The target was a DUF222 domain-containing protein, possibly just one domain of it, with this sequence: MSLVELIAQADERGLAASGLACLDRCLPLLGGDDEVLRPLWAGLADGSDVGDWGVHIAQVRDKLGEVGAVESAGDEAALLARRMLAAAPAERSAAEVRVWADACSVAALHIHRLLDPLAGRASSVDARREGRTEGMSPLVAAELRRQITVLELLAGHGAGGVRRALEVSTEGRRVLRAVVSRRSRQRS

Its binding site was helical. A nonpolar patch (Pro138, Leu139, Ala141, Ala142, Val175, Ala178 and Val179) lay among polar residues, namely Glu171, Ser181 and the arginines at 145, 146, 174, 177, 182 and 185.

The starting design was a 65-residue minibinder that met this site with its helices 1 and 2: DPMLETILDILAWIIMFLLALLVEAKENGAPEGIYQSVRRPYDFAYDQYDEVFDENEERKRRARQ

A model of the two together, with the target as the first chain:
Amino acid sequence: MSLVELIAQADERGLAASGLACLDRCLPLLGGDDEVLRPLWAGLADGSDVGDWGVHIAQVRDKLGEVGAVESAGDEAALLARRMLAAAPAERSAAEVRVWADACSVAALHIHRLLDPLAGRASSVDARREGRTEGMSPLVAAELRRQITVLELLAGHGAGGVRRALEVSTEGRRVLRAVVSRRSRQRS
Amino acid sequence: DPMLETILDILAWIIMFLLALLVEAKENGAPEGIYQSVRRPYDFAYDQYDEVFDENEERKRRARQ
């Protein structure tokens, strides 16, 4: 099943998990650690009332807003990550979460494309040799697979898939941390 | 620390190289054994990365005091 079909069929919890997972993977651009989003993940796993979502979103914005806002100026990838957090709805309604999850999906793929240090070297050679019309960088390909996996876990298991979705996001966040940290050292 | 930062750069390259191999293996439907033969070194490189990363961050924090 394609990413577009999975998003179209996903319920409110699946969409919220997808958007949260995208934000989680991009945390290195926001300067946060992996604990900052844990309350949001816990709320999705518990099947708790949507009312707590907005409180936890506000807490995340407080914790990440001061550092990220100053250091992200002029960096397109960091700006996209800031926009993902800023766009998170205060209420976990199906309509608002769907808009947010779609935007996060696009932004996360774009961020991974902007940050892939290997795209020009490896993918241009492979694309040219194989005659492909579009070469997809390893970071983008991995991110696309992670987005599909998270949506499949929530579609197949509901709240029971949330822990696995968190684990997938943890892996992606570790990769992006290595990329972002190296980029920071190069920029002095 | 220039030595720690050099180690981090090398590990980052290794991680990205192994990630590219993992993506290729998945796209081509590689047998599980072949996938795991790349996955295990990937996981190990990342665990080493995490340790060196934490040490470098601690040294940077002390240097700012």
């Amino acid at each position: 099943m394609s990413l577009v079909e999975l998003i179209a069929q996903a319920d409110e919890r699946g969409l919220a998990a997808s958007g949260l997972a995208c934000l989680d993977r991009c945390l290195p651009l926001l300067g946060g650690d992996d604990e900052v989003l844990r309350p949001l993940w816990a709320g999705l796993a518990d099947g708790s009332d949507v009312g707590d979502w907005g409180v936890h979103i506000a807490q995340v914005r407080d914790k990440l807003g001061e550092v990220g806002a100053v250091e992200s100026a002029g960096d397109e990838a960091a700006l996209l990550a800031r926009r993902m957090l800023a766009a998170a709805p205060a209420e976990r309604s199906a309509a608002e979460v769907r808009v947010w999850a779609d935007a996060c999906s696009v932004a996360a793929l774009h961020i991974h494309r902007l940050l892939d240090p290997l795209a020009g070297r490896a993918s241009s050679v492979d694309a040219r040799r194989e005659g492909r019309t579009e070469g997809m960088s390893p970071l983008v390909a991995a991110e696309l697979r992670r987005q599909i996996t998270v949506l499949e876990l929530l579609a197949g298991h509901g709240a029971g898939g949330v822990r696995r979705a968190l684990e997938v996001s943890t892996e992606g966040r570790r990769v992006l941390r290595a990329v972002v940290s190296r980029r920071s050292r190069q920029r002095s | 620390d220039p030595m720690l930062e050099t180690i981090l750069d090398i590990l980052a390259w290794i991680i990205m190289f192994l990630l590219a191999l993992l993506v290729e293996a998945k796209e081509n439907g590689a047998p599980e054994g072949i996938y795991q033969s790349v996955r295990r070194p990937y996981d190990f490189a990342y665990d080493q990365y995490d340790e060196v990363f934490d040490e470098n961050e601690e040294r940077k924090r002390r240097a700012r005091q």

All the structures and binding effects described here came from computation, not from measurement. Each mutant was built on the running best, which at first was the starting design, and was compared with it.

## Mutant 1: Val23Ile/Phe53Ser

Val23, on binder helix 1, rested against the target's Ala141 and Ala142, while Phe53, on helix 2, lay against its Arg177. Val23Ile/Phe53Ser sent predicted binding far below that of the running best.

The mutant could not be placed on the target with confidence. Isoleucine may have crowded the alanines, or serine may have given up useful packing on the arginine, but the two effects could not be separated.

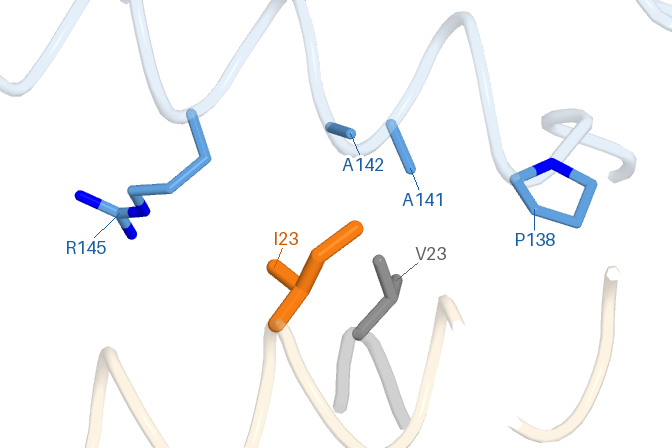
Val23Ile is shown with the old side chain in gray, the new one in orange, and target residues Pro138, Ala141, Ala142 and Arg145 in blue. Dashes in these pictures mark polar contacts in a single prediction; the description keeps to bonds found in a majority of the models.

## Mutant 2: Tyr42Phe

Tyr42, on binder helix 2, only grazed the target's Glu171 and Val175. With Tyr42Phe, the modelled complex seemed more loosely bound.

No reliable binding arrangement emerged. The swap removed just a hydroxyl, and such faint contacts did not explain why that hurt in this background.

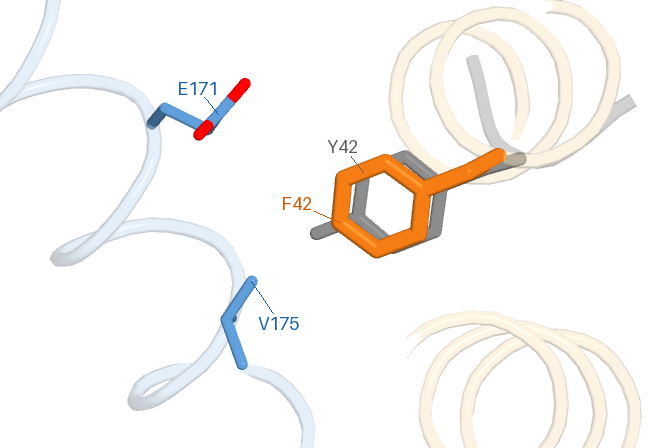
Tyr42Phe is shown with the target's Glu171 and Val175.

## Mutant 3: Trp13Asp/Lys26Glu

On binder helix 1, Trp13 leaned on the target's Leu118 and Arg182, and Lys26 just reached its Arg145. The Trp13Asp/Lys26Glu variant outperformed the running best in predicted binding, and both swaps were carried forward.

Asp13 formed a salt bridge with Arg182, and Glu26 formed one with Arg145. A bulky ring and a positive charge had each given way to an acid facing an arginine, so better charge matching was the likely reason. Neither swap was tested alone.

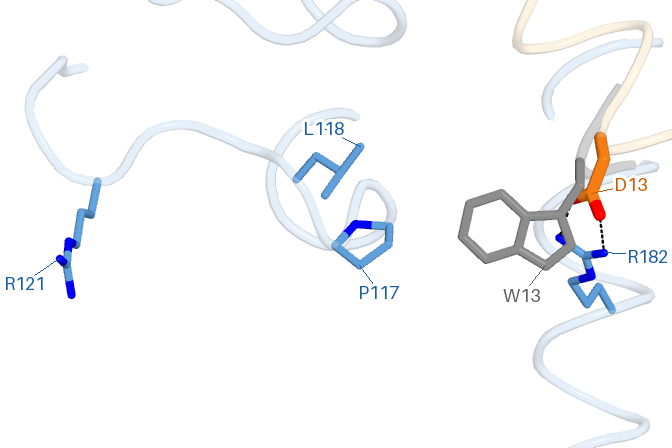
Trp13Asp is shown with the target's Pro117, Leu118, Arg121 and Arg182.

## Mutant 4: Phe53Tyr

The ring of binder Phe53 sat against the target's Arg177. Under Phe53Tyr, the interaction was predicted to be essentially unaffected, so phenylalanine stayed.

Tyrosine lay against the same arginine. The shared ring presumably supplied the contact, with the added hydroxyl finding no partner on the target.

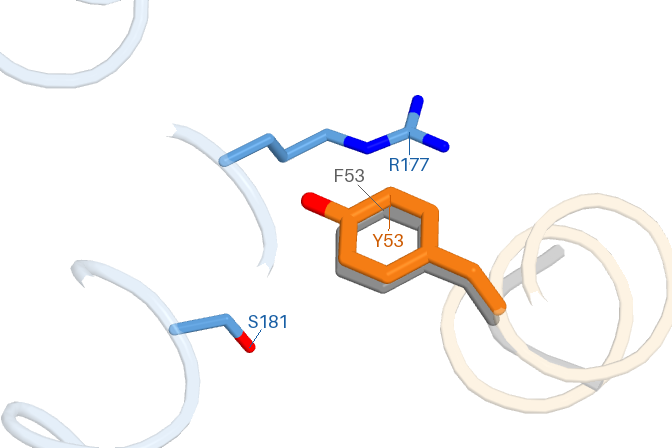
Phe53Tyr is shown with the target's Arg177 and Ser181.

## Mutant 5: Leu8Asp

Leu8, on binder helix 1, packed against the target's Arg185. With Leu8Asp, computed binding suffered badly.

The prediction no longer settled on a trustworthy complex. An acid beside an arginine can look attractive, but arginine also has a hydrocarbon stem that leucine can cover. Aspartate probably lost that packing, and it is also a much poorer helix former.

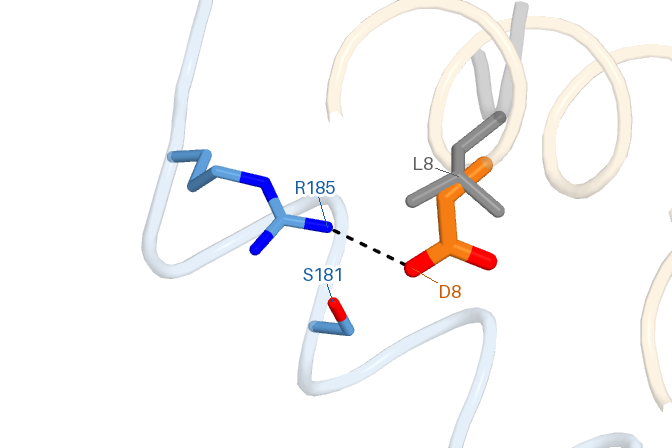
Leu8Asp is shown with the target's Ser181 and Arg185.

## Mutant 6: Glu26Gln/Asp47Glu

Binder Glu26 formed a salt bridge with the target's Arg145, as did Asp47, on helix 2, with its Arg174. Glu26Gln/Asp47Glu left predicted binding about flat, and neither swap was kept.

Gln26 hydrogen-bonded to Arg145 and lay against it, while Glu47 had no lasting target contact. This suggested that neither salt bridge was essential, perhaps because glutamine still engaged Arg145 and binder Asp50 was also placed to pair with Arg174. Opposing effects could also have cancelled.

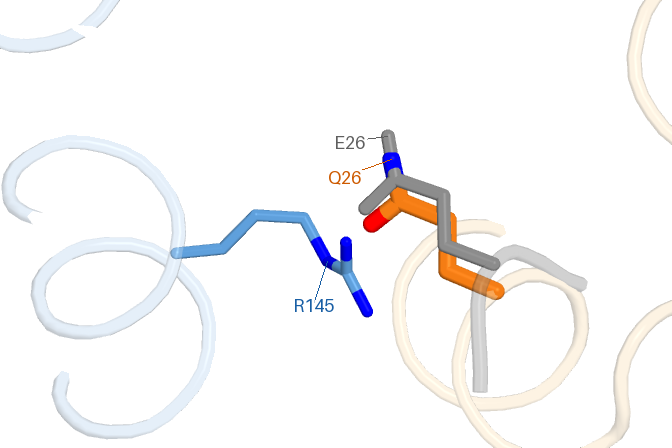
Glu26Gln is shown with the target's Arg145.

## Mutant 7: Asp9Glu

Asp9, on binder helix 1, made salt bridges to the target's Arg182 and Arg185, and also held Arg182 through packing and a backbone hydrogen bond. With Asp9Glu, the modelled complex seemed far more loosely bound.

There was no dependable structure to inspect. Because the charge was unchanged, geometry was the likely cause: an extra methylene may have carried the carboxylate past the spot where it could serve both arginines.

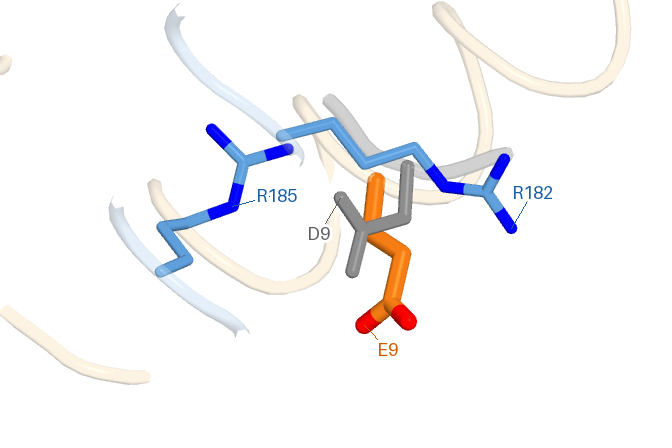
Asp9Glu is shown with the target's Arg182 and Arg185.

## Mutant 8: Tyr42Phe

In the running best, which now carried Asp13 and Glu26, binder Tyr42 rested on the target's Glu171. The Tyr42Phe variant's predicted binding surpassed that of the running best, and the swap was kept.

Phe42 packed against the target's Val175, a plausible match for a ring without a hydroxyl. Elsewhere, binder Leu19 gained packing on target Leu139 and binder Asp50 on target Arg174, while binder Tyr46 lost its hydrogen bond and packing with Val175. The same swap had lowered predicted binding in the starting design, so its value apparently depended on how the rest of the binder was seated.

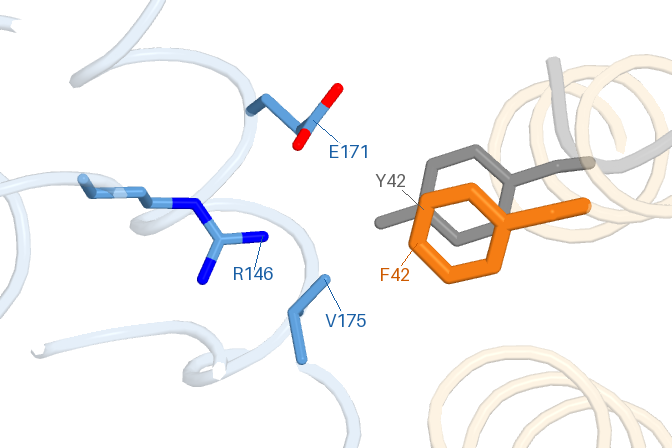
Tyr42Phe is shown with the target's Arg146, Glu171 and Val175.

## Mutant 9: Arg39Trp

Arg39, on binder helix 2, formed a salt bridge with the target's Glu171. Under Arg39Trp, the interaction was predicted to be strongly disfavoured.

The binder's position became uncertain. Glu171 was the lone acid in a largely basic site, and tryptophan probably left it without its charge partner while adding a rigid ring that was hard to accommodate.

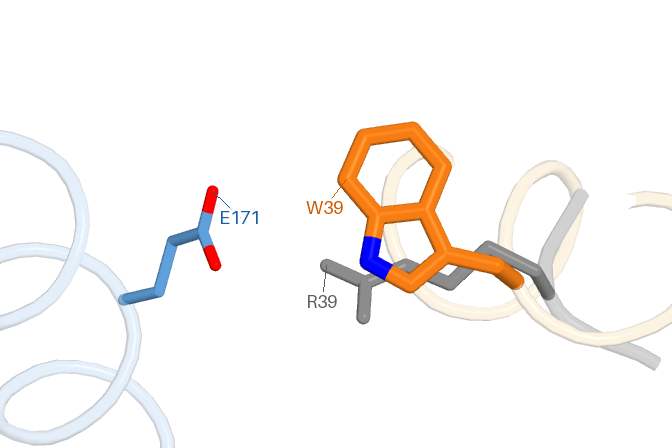
Arg39Trp is shown with the target's Glu171.

## Mutant 10: Asp13Gln/Ala20Ser

On binder helix 1, Asp13 paired with the target's Arg182, and Ala20 sat against its Pro138. When it came to Asp13Gln/Ala20Ser, computed binding suffered heavily.

No convincing complex was obtained. Glutamine removed the charge behind a salt bridge, and serine put a hydroxyl into a nonpolar contact. Either or both could have been responsible.

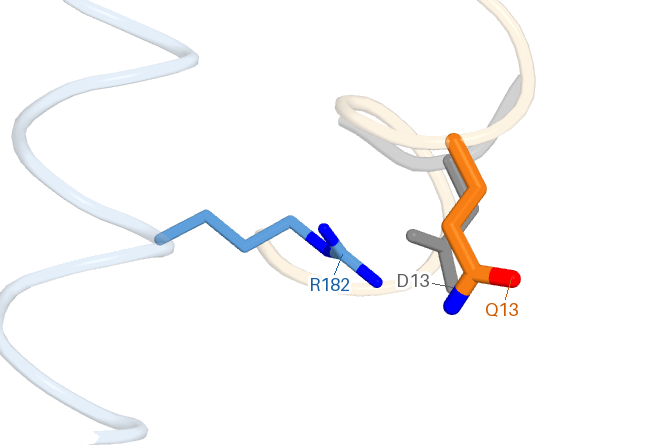
Asp13Gln is shown with the target's Arg182.

## Mutant 11: Val23Phe

Binder Val23 was in contact with the target's Ala141. Val23Phe took predicted binding far down from the running best.

Phe23 still touched Ala141 but gained no further partners, and binder Asp50 lost its packing on target Arg174. The large ring may have shifted the binder on the site. A preference for a compact residue here would also fit the mutant containing Val23Ile, although its second swap clouded that comparison.

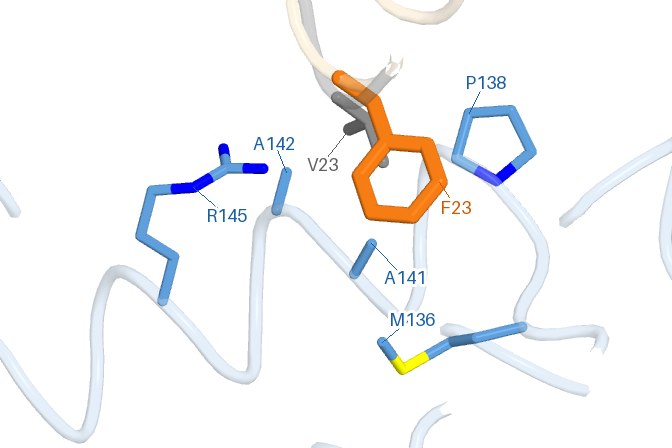
Val23Phe is shown with the target's Met136, Pro138, Ala141, Ala142 and Arg145.

## Mutant 12: Tyr46Leu

Tyr46, on binder helix 2, lay against the target's Glu171 and Arg174. With Tyr46Leu, the modelled complex seemed far more tightly bound, and this mutant became the running best.

Leu46 packed against the target's Arg174 and Val175 and made a backbone hydrogen bond with Arg174, although binder Asp50 lost its packing on that arginine. The smaller, wholly nonpolar side chain probably fitted the valine and the arginine's stem better than tyrosine had.

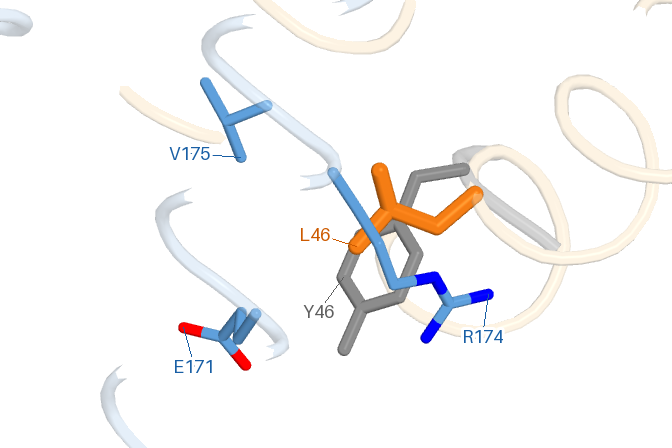
Tyr46Leu is shown with the target's Glu171, Arg174 and Val175.

## Mutant 13: Glu5Lys

Glu5, early in binder helix 1, leaned on the target's Arg185. The Glu5Lys variant's predicted binding roughly paralleled that of the running best, and the swap was not kept.

Lys5 made the same kind of contact. The glutamate had not formed a salt bridge, which may be why reversing its charge mattered so little even beside an arginine.

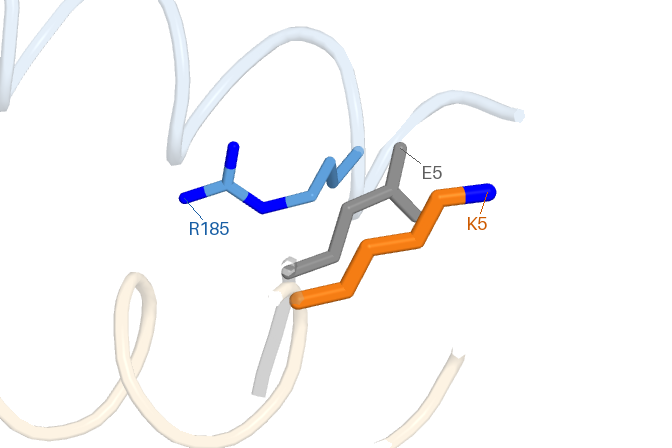
Glu5Lys is shown with the target's Arg185.

## Mutant 14: Asp43Asn/Phe53Tyr

On binder helix 2, Asp43 sat close to the like charge of the target's Glu171, and Phe53 covered its Arg177. Under Asp43Asn/Phe53Tyr, the interaction was expected to be about the same, so the running best stood.

Asn43 only brushed Glu171, Tyr53 stayed on Arg177, and binder Ala12 lost its packing on target Arg182. Since Phe53Tyr alone had been neutral in an earlier background, removing the apparent repulsion probably bought little.

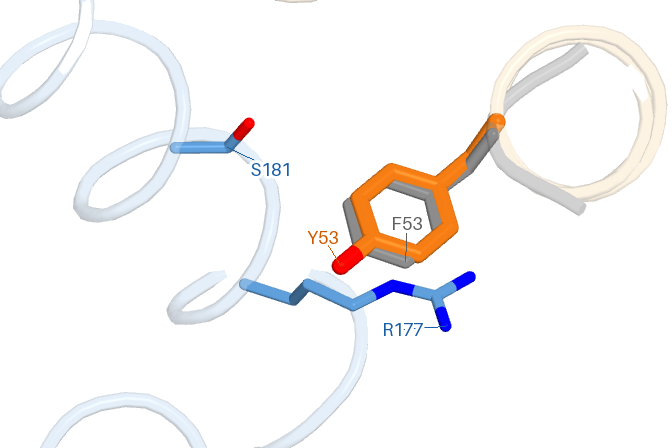
Phe53Tyr is shown with the target's Arg177 and Ser181.

## Mutant 15: Asp9Ser/Leu19Phe

Binder Asp9 bridged the target's Arg182 and Arg185, while Leu19, further along helix 1, touched its Leu139 and Ala142. In the case of Asp9Ser/Leu19Phe, predicted binding suffered.

Ser9 lost the salt bridges and scarcely reached Arg185, whereas Phe19 spread over the target's Pro138, Leu139, Ala142 and Val175. Binder Tyr49 gained a hydrogen bond to target Ser181, but binder Val23 left target Ala141, and binder Leu46 lost its backbone hydrogen bond with target Arg174. The lost charge pairing may have outweighed the wider packing, though the larger ring could itself have disturbed the fit.

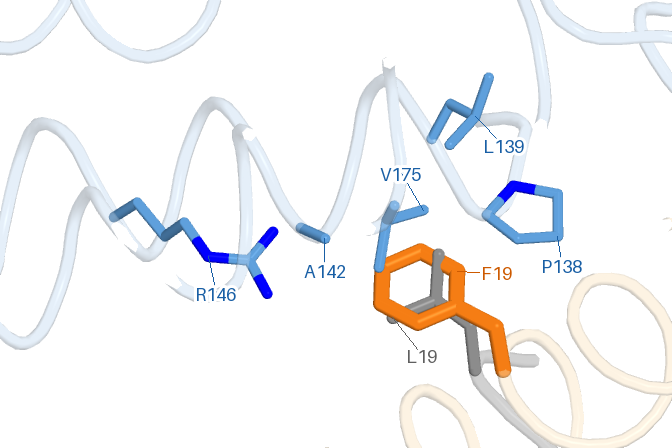
Leu19Phe is shown with the target's Pro138, Leu139, Ala142, Arg146 and Val175.

## Mutant 16: Phe53Trp

Binder Phe53 still rested on the target's Arg177. Phe53Trp left computed binding about level with the running best and was not carried forward.

Trp53 reached both Arg177 and Ser181 on the target, while binder Leu8 lost its packing on target Arg185. As with tyrosine, an aromatic ring seemed sufficient here, and extra size brought no net benefit.

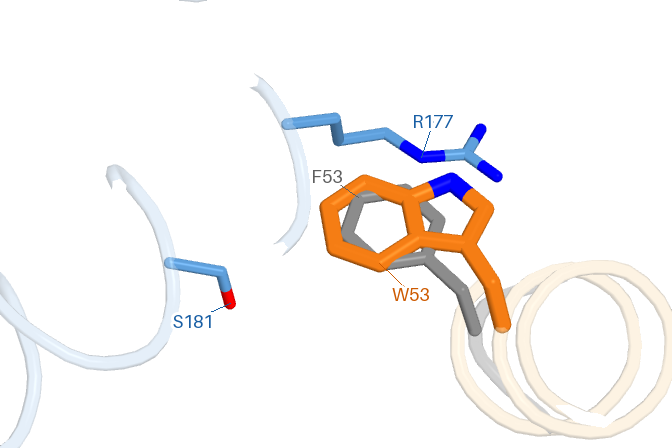
Phe53Trp is shown with the target's Arg177 and Ser181.

## Mutant 17: Ile15Tyr

Ile15, on binder helix 1, made only glancing contact with the target's Val175 and Ala178. With Ile15Tyr, the modelled complex seemed much more loosely bound.

Tyr15 packed against both residues and hydrogen-bonded to the backbone of Val175. However, the binder's Leu8, Ala12 and Met16 lost their packing on the target's Arg185, Arg182 and Val179, respectively. The tyrosine probably acted as a wedge, gaining local contacts while lifting a stretch of helix 1 away.

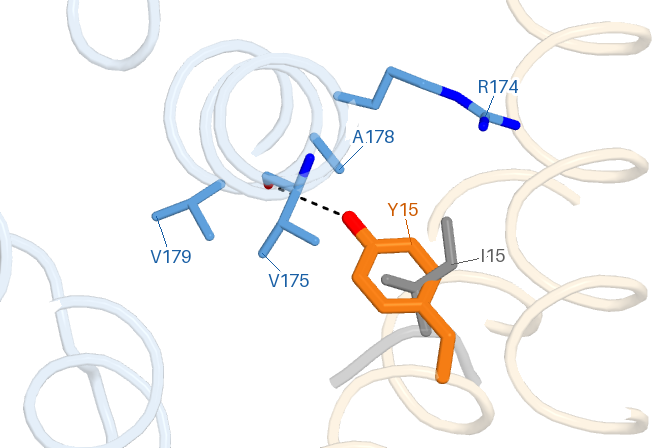
Ile15Tyr is shown with the target's Arg174, Val175, Ala178 and Val179.

## The overall best

The best design was mutant 12, which carried Trp13Asp/Lys26Glu/Tyr42Phe/Tyr46Leu relative to the start: DPMLETILDILADIIMFLLALLVEAEENGAPEGIYQSVRRPFDFALDQYDEVFDENEERKRRARQ

Its predicted binding was far better than that of the starting design, and its interface was modelled with confidence.

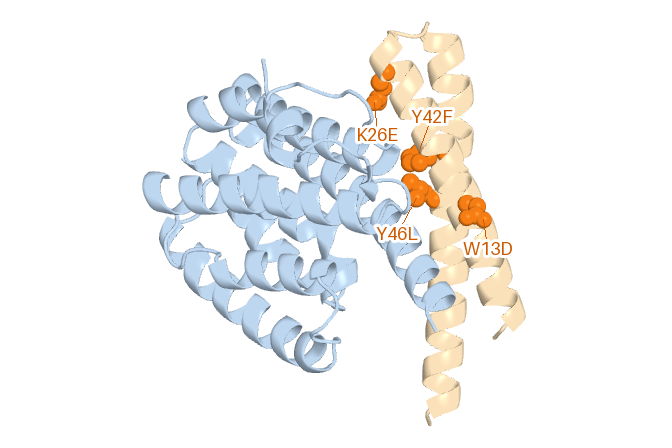
The whole final complex is shown with the target in pale blue, the binder in pale orange, and the side chains that differ from the start as orange spheres.

## What this target wanted

The predictions favoured well-placed opposite charges. On the binder, that meant aspartate at 9 for the target's Arg182 and Arg185, aspartate at 13 for its Arg182, and arginine at 39 for its Glu171. Binder Asp50 paired with the target's Arg174 and Arg177 but was never varied. Charge seemed less important at binder positions 5, 26, 43 and 47, and Glu26's salt bridge did not appear in the final model.

For packing, they favoured nonpolar side chains sized to fit: leucine at binder position 46 and, once Asp13 and Glu26 were present, phenylalanine at 42, both against the target's Val175. Binder Leu8 suited the target's Arg185, and Val23 suited its Ala141 and Ala142. The binder's Ala12, Met16, Leu19, Ala20 and Tyr49 completed the surface, while phenylalanine, tyrosine and tryptophan served about equally at 53.

The predictions argued against large rings at binder positions 15, 23 and 39, against lengthening Asp9, and against trading Leu8 for aspartate merely because an arginine lay nearby. They favoured keeping both helices seated over adding contacts at any single position.